Biochemist: The site on rfaY, a lipopolysaccharide core biosynthesis protein from Enterobacteriaceae, mixes greasy strand side chains with charged neighbours and backbone groups that need hydrogen bonds. How does a 64-residue minibinder satisfy them all?

The target reads: MHKKDYYENLIYQTDRVRGEGIQSINDYFLLAERKTLNFAHYYIMLIEYIEGVGLNEYLEISEDLKDQLSESIKELHQHGMVSGDPHKGNFIVSEKGLRLIDLSGKKTTAVLKAKDRIDLERHYNIKNELKDFGYTYLIFKKKIKKVIRDVKVKLGLKSK

The starting binder reads: MSVNDNKKEIGAPERPKLDKMKKEDFEKLVSILVDFFNKSDPTKITKESVRQMLIDAGVIEVED

Modelled complex:
């Protein structure tokens, strides 16, 4: 994906999703592009500053906060966006509630939604309860990669 | 809140979009933005304040 297409889609989807009522994701205040004939483009993006405490600053994340995280991601998916990397640094506890930053500009798919849910398990120990096509595909892909790695180890092509 | 709000809701305040800028215009924009941020509290910057600042600086116009 060309960088311009990625950021334009991110901003377009952010505007759409915020317009549908999801105010928890960060806004964008400006996109400016410098054209240099047929070569590299330069960009300026002004991004909403969100005052609050990032989840990466918490010693322990309460179960209530984990529920808010899970619900926020579920709501985002219902509106056709994904986080893409839902680590603790991408959530800010503000006076207006839990805010989400650094969302994905990739085209949203069931696989990307499932990846978010798997990553929630990894980062927060939030169990994924939805076993859809995207989840099944990722689990199957992971099993195939393991079989291939095991064969390579037996043939001396890769260490364990 | 009046009925007119629903009739006049033909687009939320739009983010300024500045496509395909010439080098000198882009460099002027960088200078304008640096000056704006040096004088601003980041917690008070909004889409509307950025748009108004760009209008005041002559970068964009009020009407299309």
């Amino acid at each position: 994906m060309h960088k311009k297409d990625y950021y334009e889609n991110l901003i377009y989807q952010t505007d759409r999703v915020r317009g549908e009522g999801i105010q928890s994701i960060n806004d964008y205040f400006l996109l400016a592009e410098r054209k240099t004939l047929n070569f590299a483009h330069y960009y300026i993006m002004l991004i909403e500053y969100i005052e609050g405490v990032g989840l990466n600053e918490y010693l322990e994340i309460s179960e209530d906060l984990k529920d808010q995280l899970s619900e926020s991601i579920k709501e985002l998916h219902q509106h056709g966006m994904v986080s893409g990397d839902p680590h603790k640094g991408n959530f800010i506890v503000s006076e207006k509630g839990l805010r989400l930053i650094d969302l994905s500009g990739k085209k949203t798919t069931a696989v990307l939604k499932a990846k978010d849910r798997i990553d929630l398990e990894r980062h927060y120990n939030i169990k994924n309860e939805l076993k859809d096509f995207g989840y099944t595909y990722l689990i199957f892909k992971k099993k195939i990669k393991k079989v291939i790695r095991d064969v390579k180890v037996k043939l001396g092509l890769k260490s364990k | 809140m009046s009925v007119n709000d629903n009739k006049k809701e033909i687009g939320a305040p739009e983010r300024p979009k500045l496509d395909k800028m010439k080098k000198e215009d882009f460099e002027k924009l960088v200078s304008i933005l640096v000056d704006f941020f040096n004088k601003s509290d980041p917690t008070k910057i909004t889409k509307e304040s950025v748009r108004q600042m760009l209008i005041d600086a002559g970068v964009i116009e009020v009407e299309d």

Structural biologist: We can compare candidates, each against the running best. Every structure and outcome here is computed from a prediction of the interface, not measured.

Biochemist: With binder swaps Asp19 to Val and Leu33 to Ile, is the complex more or less stable?

Structural biologist: Far less stable, in the prediction. Asp19 sits near like charges on target Glu8 and Glu33, while Leu33, in the first helix, rests against target Leu30, Ile44 and Leu46. The candidate has no reliable placement, so its contacts cannot explain the loss.

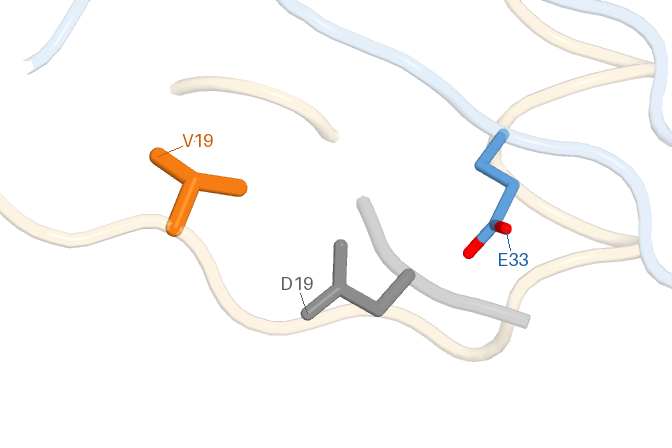
Asp19 to Val on the earlier pose near target Glu33, with the old side chain gray, the new orange and target residues blue. Only one of the repeated predictions is pictured each time, with dashes for its possible hydrogen bonds; the description keeps to bonds found in a majority of the models.

Biochemist: Would Phe26 to Tyr, Lys28 to Leu and Thr43 to Val be a gain or a loss?

Structural biologist: A large predicted loss, with no dependable pose. Phe26 nestles among target Ala32, Glu33, Arg34, Tyr42 and Ile44, Thr43 meets target Tyr49 and Glu51, and Lys28 has no steady partner. Burying a new hydroxyl may be costly, but that swap is not isolated.

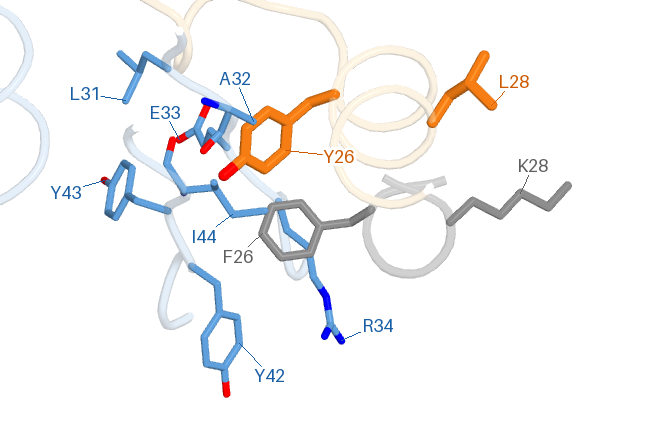
Phe26 to Tyr and Lys28 to Leu on the earlier pose, with target Arg34, Tyr42 and Ile44.

Biochemist: Do Arg15 to Tyr, Leu18 to Lys and Phe26 to Tyr sacrifice binding strength?

Structural biologist: Yes, predicted strength falls sharply and the placement becomes uncertain. Tyrosine cannot keep Arg15's salt bridge to target Asp15, and lysine brings charge where Leu18 covers target Leu30 and Ala32. Any of the swaps could contribute.

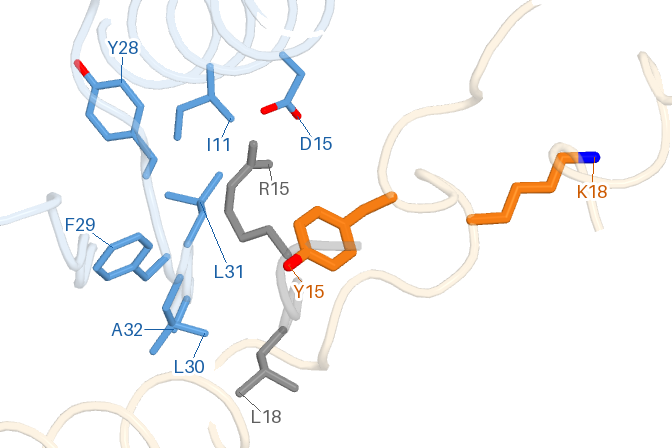
Arg15 to Tyr and Leu18 to Lys on the earlier pose, with target Asp15, Leu30 and Ala32.

Biochemist: Does Met21 to Phe make the complex more or less stable?

Structural biologist: Less stable, as modelled. In its loop, Met21 makes backbone hydrogen bonds with target Glu33 and Lys35. Phenylalanine only grazes that stretch, suggesting that the rigid ring disturbs the pairing.

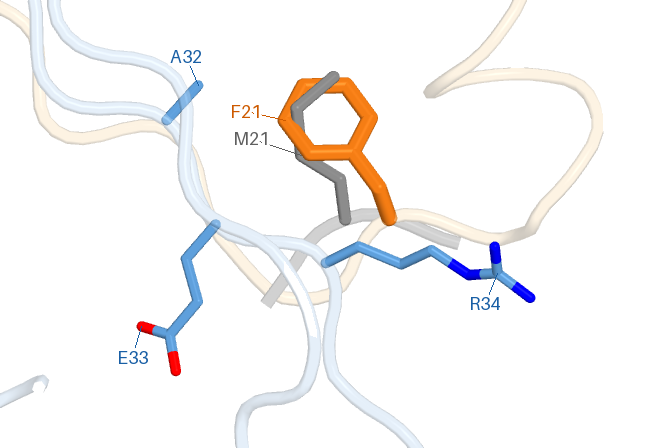
Met21 to Phe beside target Ala32, Glu33 and Arg34.

Biochemist: Are Phe26 to Tyr, Leu29 to Val and Leu33 to Met a gain or a loss?

Structural biologist: A large computed loss, with no trustworthy pose. The original helix residues all touch target Ile44, so reshaping them together may spoil a shared hydrophobic surface.

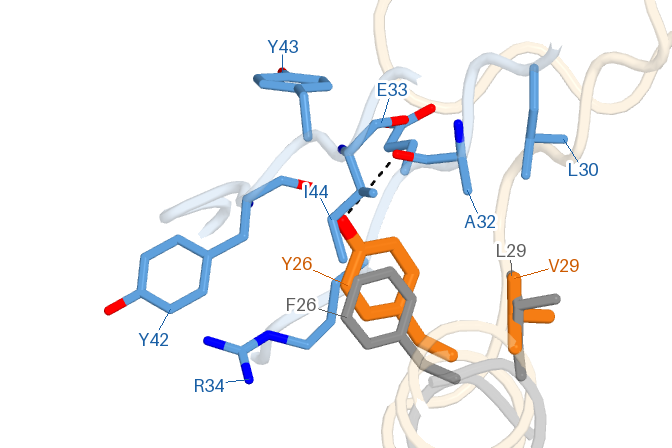
Phe26 to Tyr and Leu29 to Val, with target Leu30, Tyr42 and Ile44.

Biochemist: Does Lys22 to Ser sacrifice strength?

Structural biologist: No, predicted strength is preserved. This loop lysine has no steady partner, and serine merely brushes target Arg34, though binder Lys20 loses a hydrogen bond to target Glu33. The starting design remains the running best.

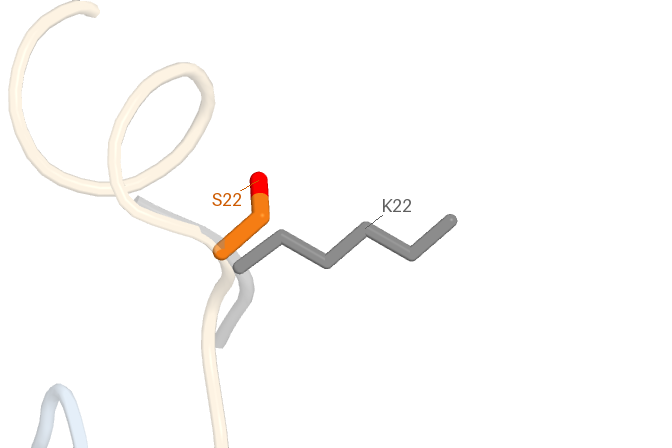
Lys22 to Ser, with no target residue near enough to draw.

Biochemist: With Phe37 to Leu, is the complex more or less stable?

Structural biologist: More stable by prediction, making this the running best. Both side chains reach from the first helix to target Leu46, while binder Leu33 loses its contact there. Leucine may fit more comfortably, but the contacts do not explain the gain.

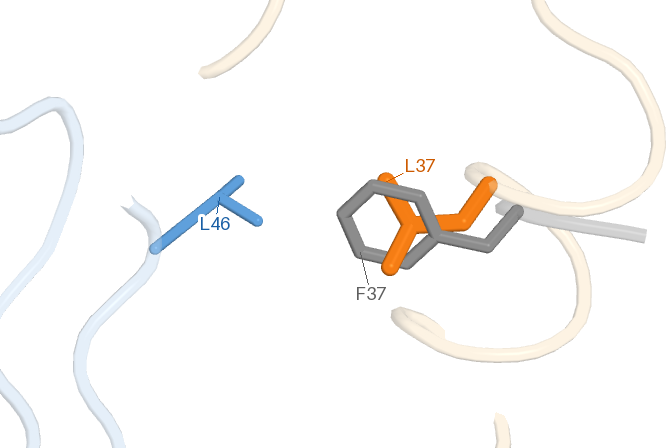
Phe37 to Leu against target Leu46.

Biochemist: Would Pro13 to Ala and Pro16 to Leu be a gain or a loss?

Structural biologist: A predicted gain, and both carry forward. These strand prolines hardly engage the target. In a shifted pose, Ala13 meets target Tyr28 and Phe29 and hydrogen-bonds to target Asp15. Leu16 covers target Leu30 and Ala32 and pairs with the backbone of target Leu31 and Glu33.

Binder Glu14 also gains backbone pairing, although Arg15 loses its salt bridge to target Asp15. Proline lacks an amide hydrogen, so replacing it plausibly helps the strands pair.

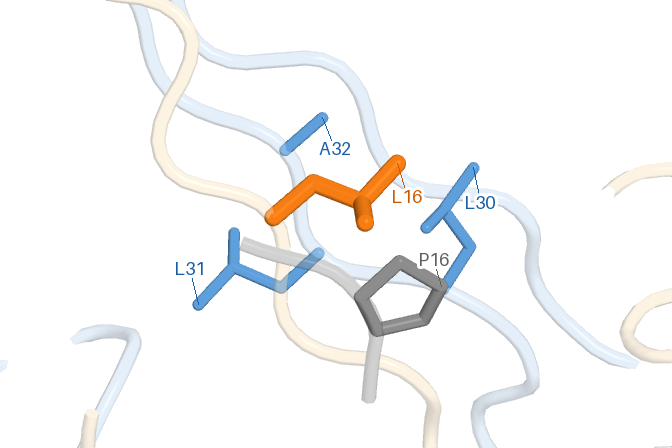
Pro16 to Leu, with the old binder laid onto the new pose beside target Leu30, Leu31 and Ala32.

Biochemist: Do Glu14 to Tyr and Leu33 to Gln cost binding strength?

Structural biologist: Yes, a great deal in the model. Tyr14 keeps the backbone bonds to target Phe29 and Leu31, but Gln33 scarcely reaches target Leu30 and Ile44, which leucine covers. A polar amide on that greasy patch is the likelier culprit, though it is not tested alone.

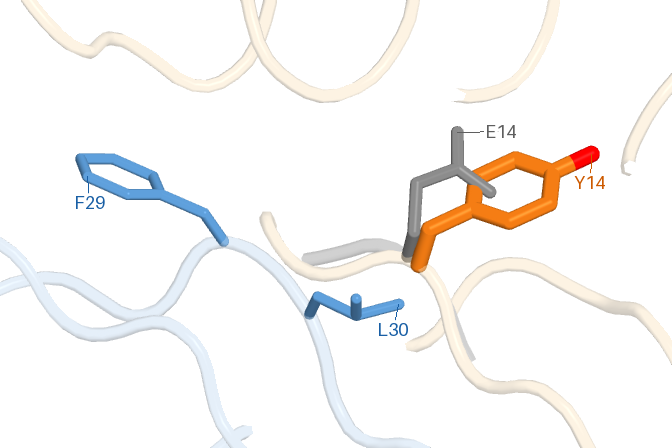
Glu14 to Tyr beside target Phe29 and Leu30.

Biochemist: Does Lys23 to Asp leave the complex more or less stable?

Structural biologist: About equally stable, as computed. At the start of the first helix, lysine skims target Arg34, whereas aspartate forms a salt bridge with it. The cost of shedding water may offset the attraction, and the running best is unchanged.

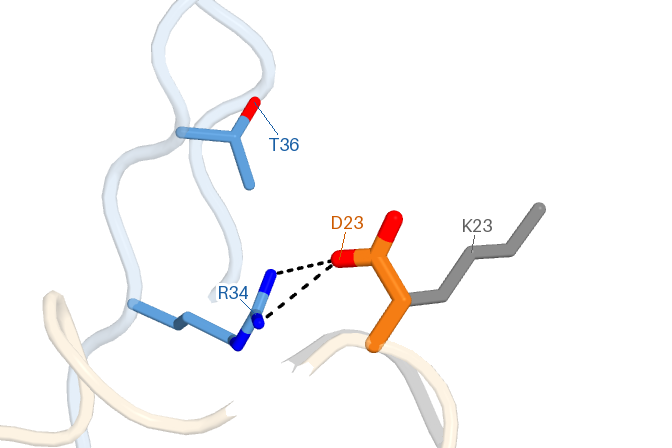
Lys23 to Asp near target Arg34 and Thr36.

Biochemist: Are Ala12 to Gly, Glu14 to Leu and Lys23 to Asp together a gain or a loss?

Structural biologist: A modelled gain, and this becomes the running best. Gly12 gives up a faint contact with target Asp15, Leu14 keeps backbone pairing with target Leu31 but not Phe29, and Asp23 bridges to target Arg34. In the binder's first strand, Lys8 gains a salt bridge to target Glu8, and Ile10 settles against target Glu8 and Ile11. Asp23 alone is neutral, so the other swaps, or the combination, seem to matter.

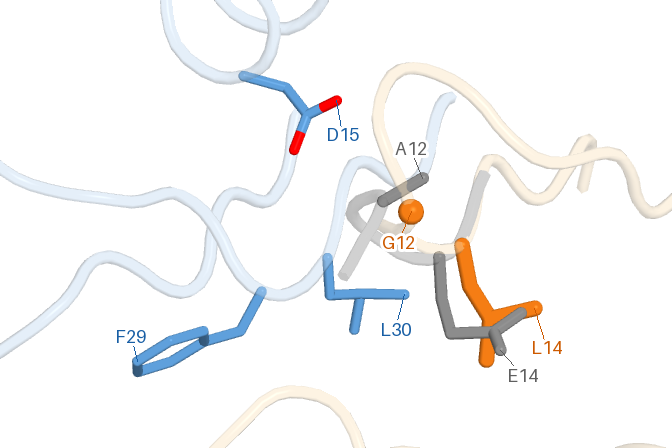
Glu14 to Leu and Ala12 to Gly, with target Asp15, Phe29 and Leu30.

Biochemist: Do Arg15 to Pro and Lys47 to Leu sacrifice strength?

Structural biologist: Yes, expected strength drops. Arg15's salt bridges to target Glu8 and Glu33 disappear, as do Lys47's to target Asp15 and Asp27. Leu47 still touches target Phe29, but Pro15 makes little contact. Lost charge pairing and a proline in the strand could both hurt.

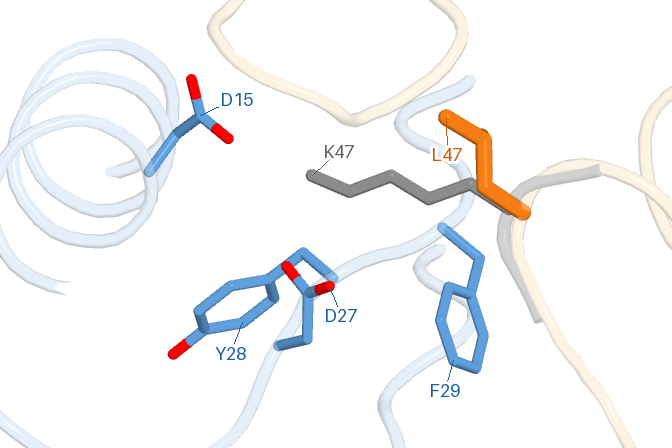
Lys47 to Leu near target Asp15, Asp27 and Phe29.

Biochemist: With Leu54 to Met, is the complex more or less stable?

Structural biologist: About equally stable in the prediction, so leucine stays. Both reach from the second helix to target Leu30, which apparently accepts either hydrophobic shape.

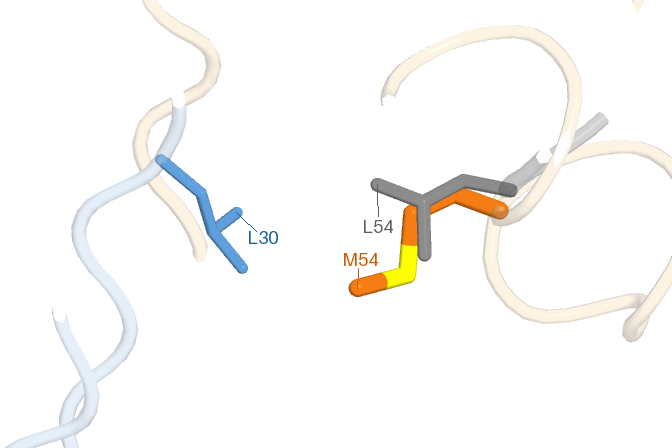
Leu54 to Met against target Leu30.

Biochemist: Would Arg15 to Asn be a gain or a loss?

Structural biologist: Neither, by prediction, and arginine stays. Asparagine keeps contact with target Leu31 and trades the salt bridges for a hydrogen bond to target Glu8. Binder Lys17 now bridges to target Glu8 and Glu33, which may compensate.

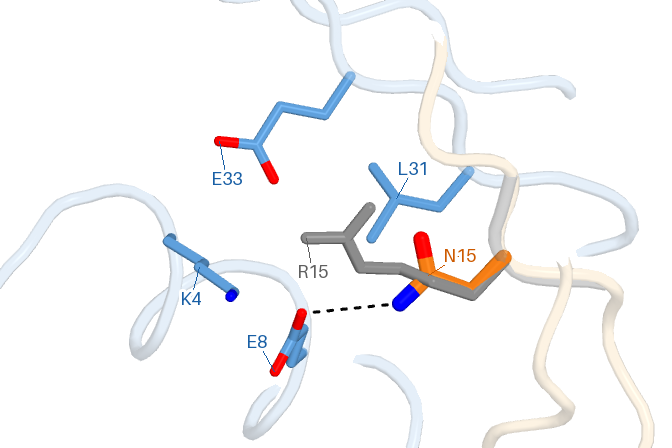
Arg15 to Asn near target Glu8, Leu31 and Glu33.

Biochemist: Do Thr46 to Leu and Val50 to Phe give up binding strength?

Structural biologist: Yes, modelled binding weakens. Either residue at loop position 46 only brushes target Phe29. Val50 lies against target Phe29 and Leu46, and phenylalanine adds target Leu30. However, binder Phe26 loses target Tyr42 and binder Leu33 loses target Ile44, so the added bulk may displace the neighbouring helix.

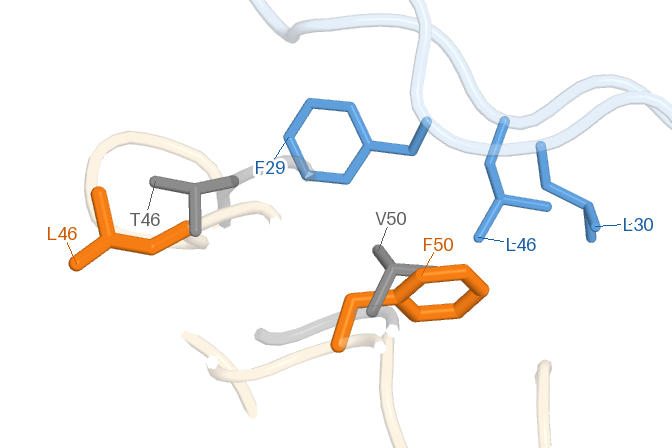
Val50 to Phe and Thr46 to Leu, with target Phe29, Leu30 and Leu46.

Biochemist: With Ile10 to Thr, Pro42 to Ile and Thr46 to Trp, is the complex more or less stable?

Structural biologist: Far less stable, as computed. Thr10 loses isoleucine's hold on target Glu8, Ile11 and Tyr12, and binder Lys8 and Arg15 lose their salt bridges. Position 42 still meets target Tyr49 and position 46 stays marginal, so suspicion falls on Thr10, without proof.

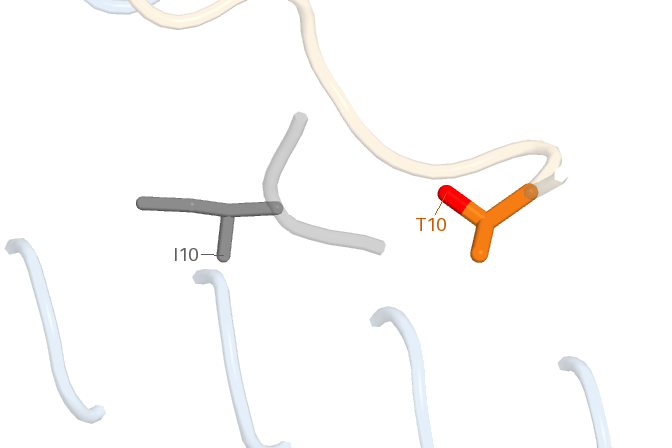
Ile10 to Thr, with the old binder laid onto the new pose and no target residue near enough to draw.

Biochemist: Are Leu14 to Val, Phe26 to Ile and Val50 to Ala a gain or a loss?

Structural biologist: Neither in the model, so none is kept. Ile26 lets go of target Tyr42 and Ile44, and Ala50 of target Leu46. Val14 adds backbone pairing with target Phe29 and contact with target Leu30, while binder Phe36 reaches target Leu46, perhaps balancing the losses.

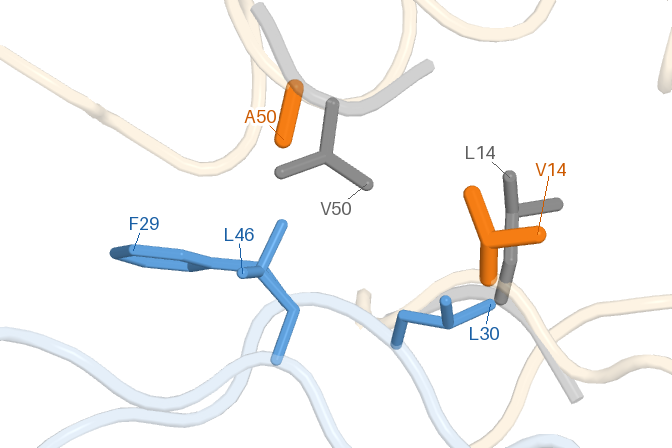
Leu14 to Val and Val50 to Ala, with target Phe29, Leu30 and Leu46.

Biochemist: Do Lys22 to Ser and Ser40 to Asn sacrifice strength?

Structural biologist: No, predicted strength holds, and the running best stands. Ser22 turns a glancing contact with target Arg34 into a backbone hydrogen bond, to no evident benefit. Loop position 40 has no steady partner either way.

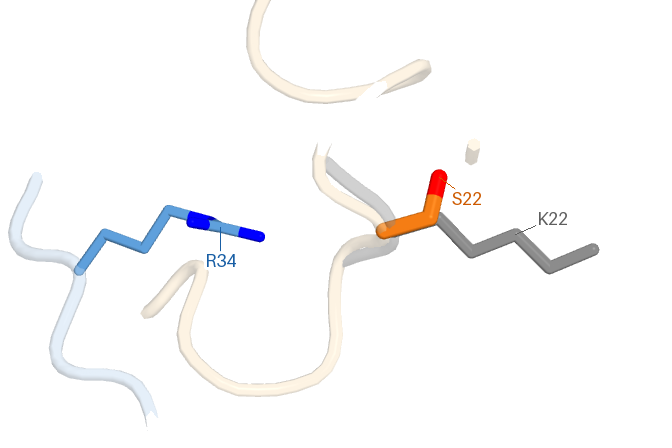
Lys22 to Ser beside target Arg34.

Biochemist: Which candidate is best overall?

Structural biologist: The one carrying Ala12 to Gly, Pro13 to Ala, Glu14 to Leu, Pro16 to Leu, Lys23 to Asp and Phe37 to Leu. It is predicted to bind far better than the start, with a confidently modelled interface.

Its sequence is: MSVNDNKKEIGGALRLKLDKMKDEDFEKLVSILVDFLNKSDPTKITKESVRQMLIDAGVIEVED

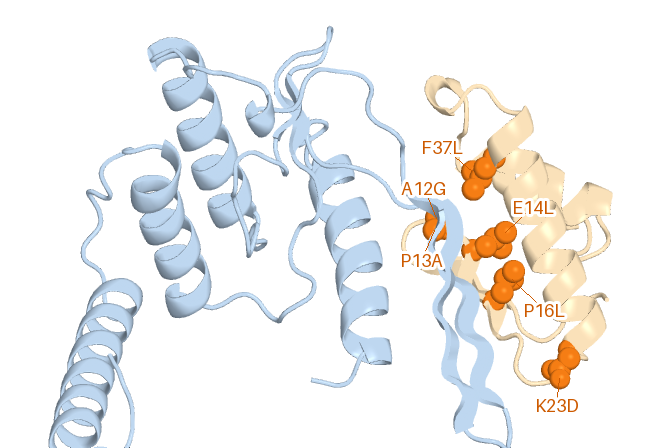
The final complex, with the target pale blue, the binder pale orange and side chains differing from the start as orange spheres.

Biochemist: So what does this target want from a binder?

Structural biologist: The predictions favor a proline-free strand at binder positions 13 to 16, paired with the backbone of target Leu31 and Glu33. They favor hydrophobic side chains around it: Ile10 on the target's helix, and Leu16, Leu18, Phe26, Leu33, Leu37, Val50 and Leu54 over its strands. Binder Lys8, Arg15 and Lys47 complement the target's acids, although asparagine also serves at 15, and Asp23's salt bridge alone brings no clear gain.

They disfavor phenylalanine at binder position 21. Less certainly, since those swaps come in groups, they argue against polar residues at 10 and 33, tyrosine at 26, extra bulk at 50 and losing the charge at 47.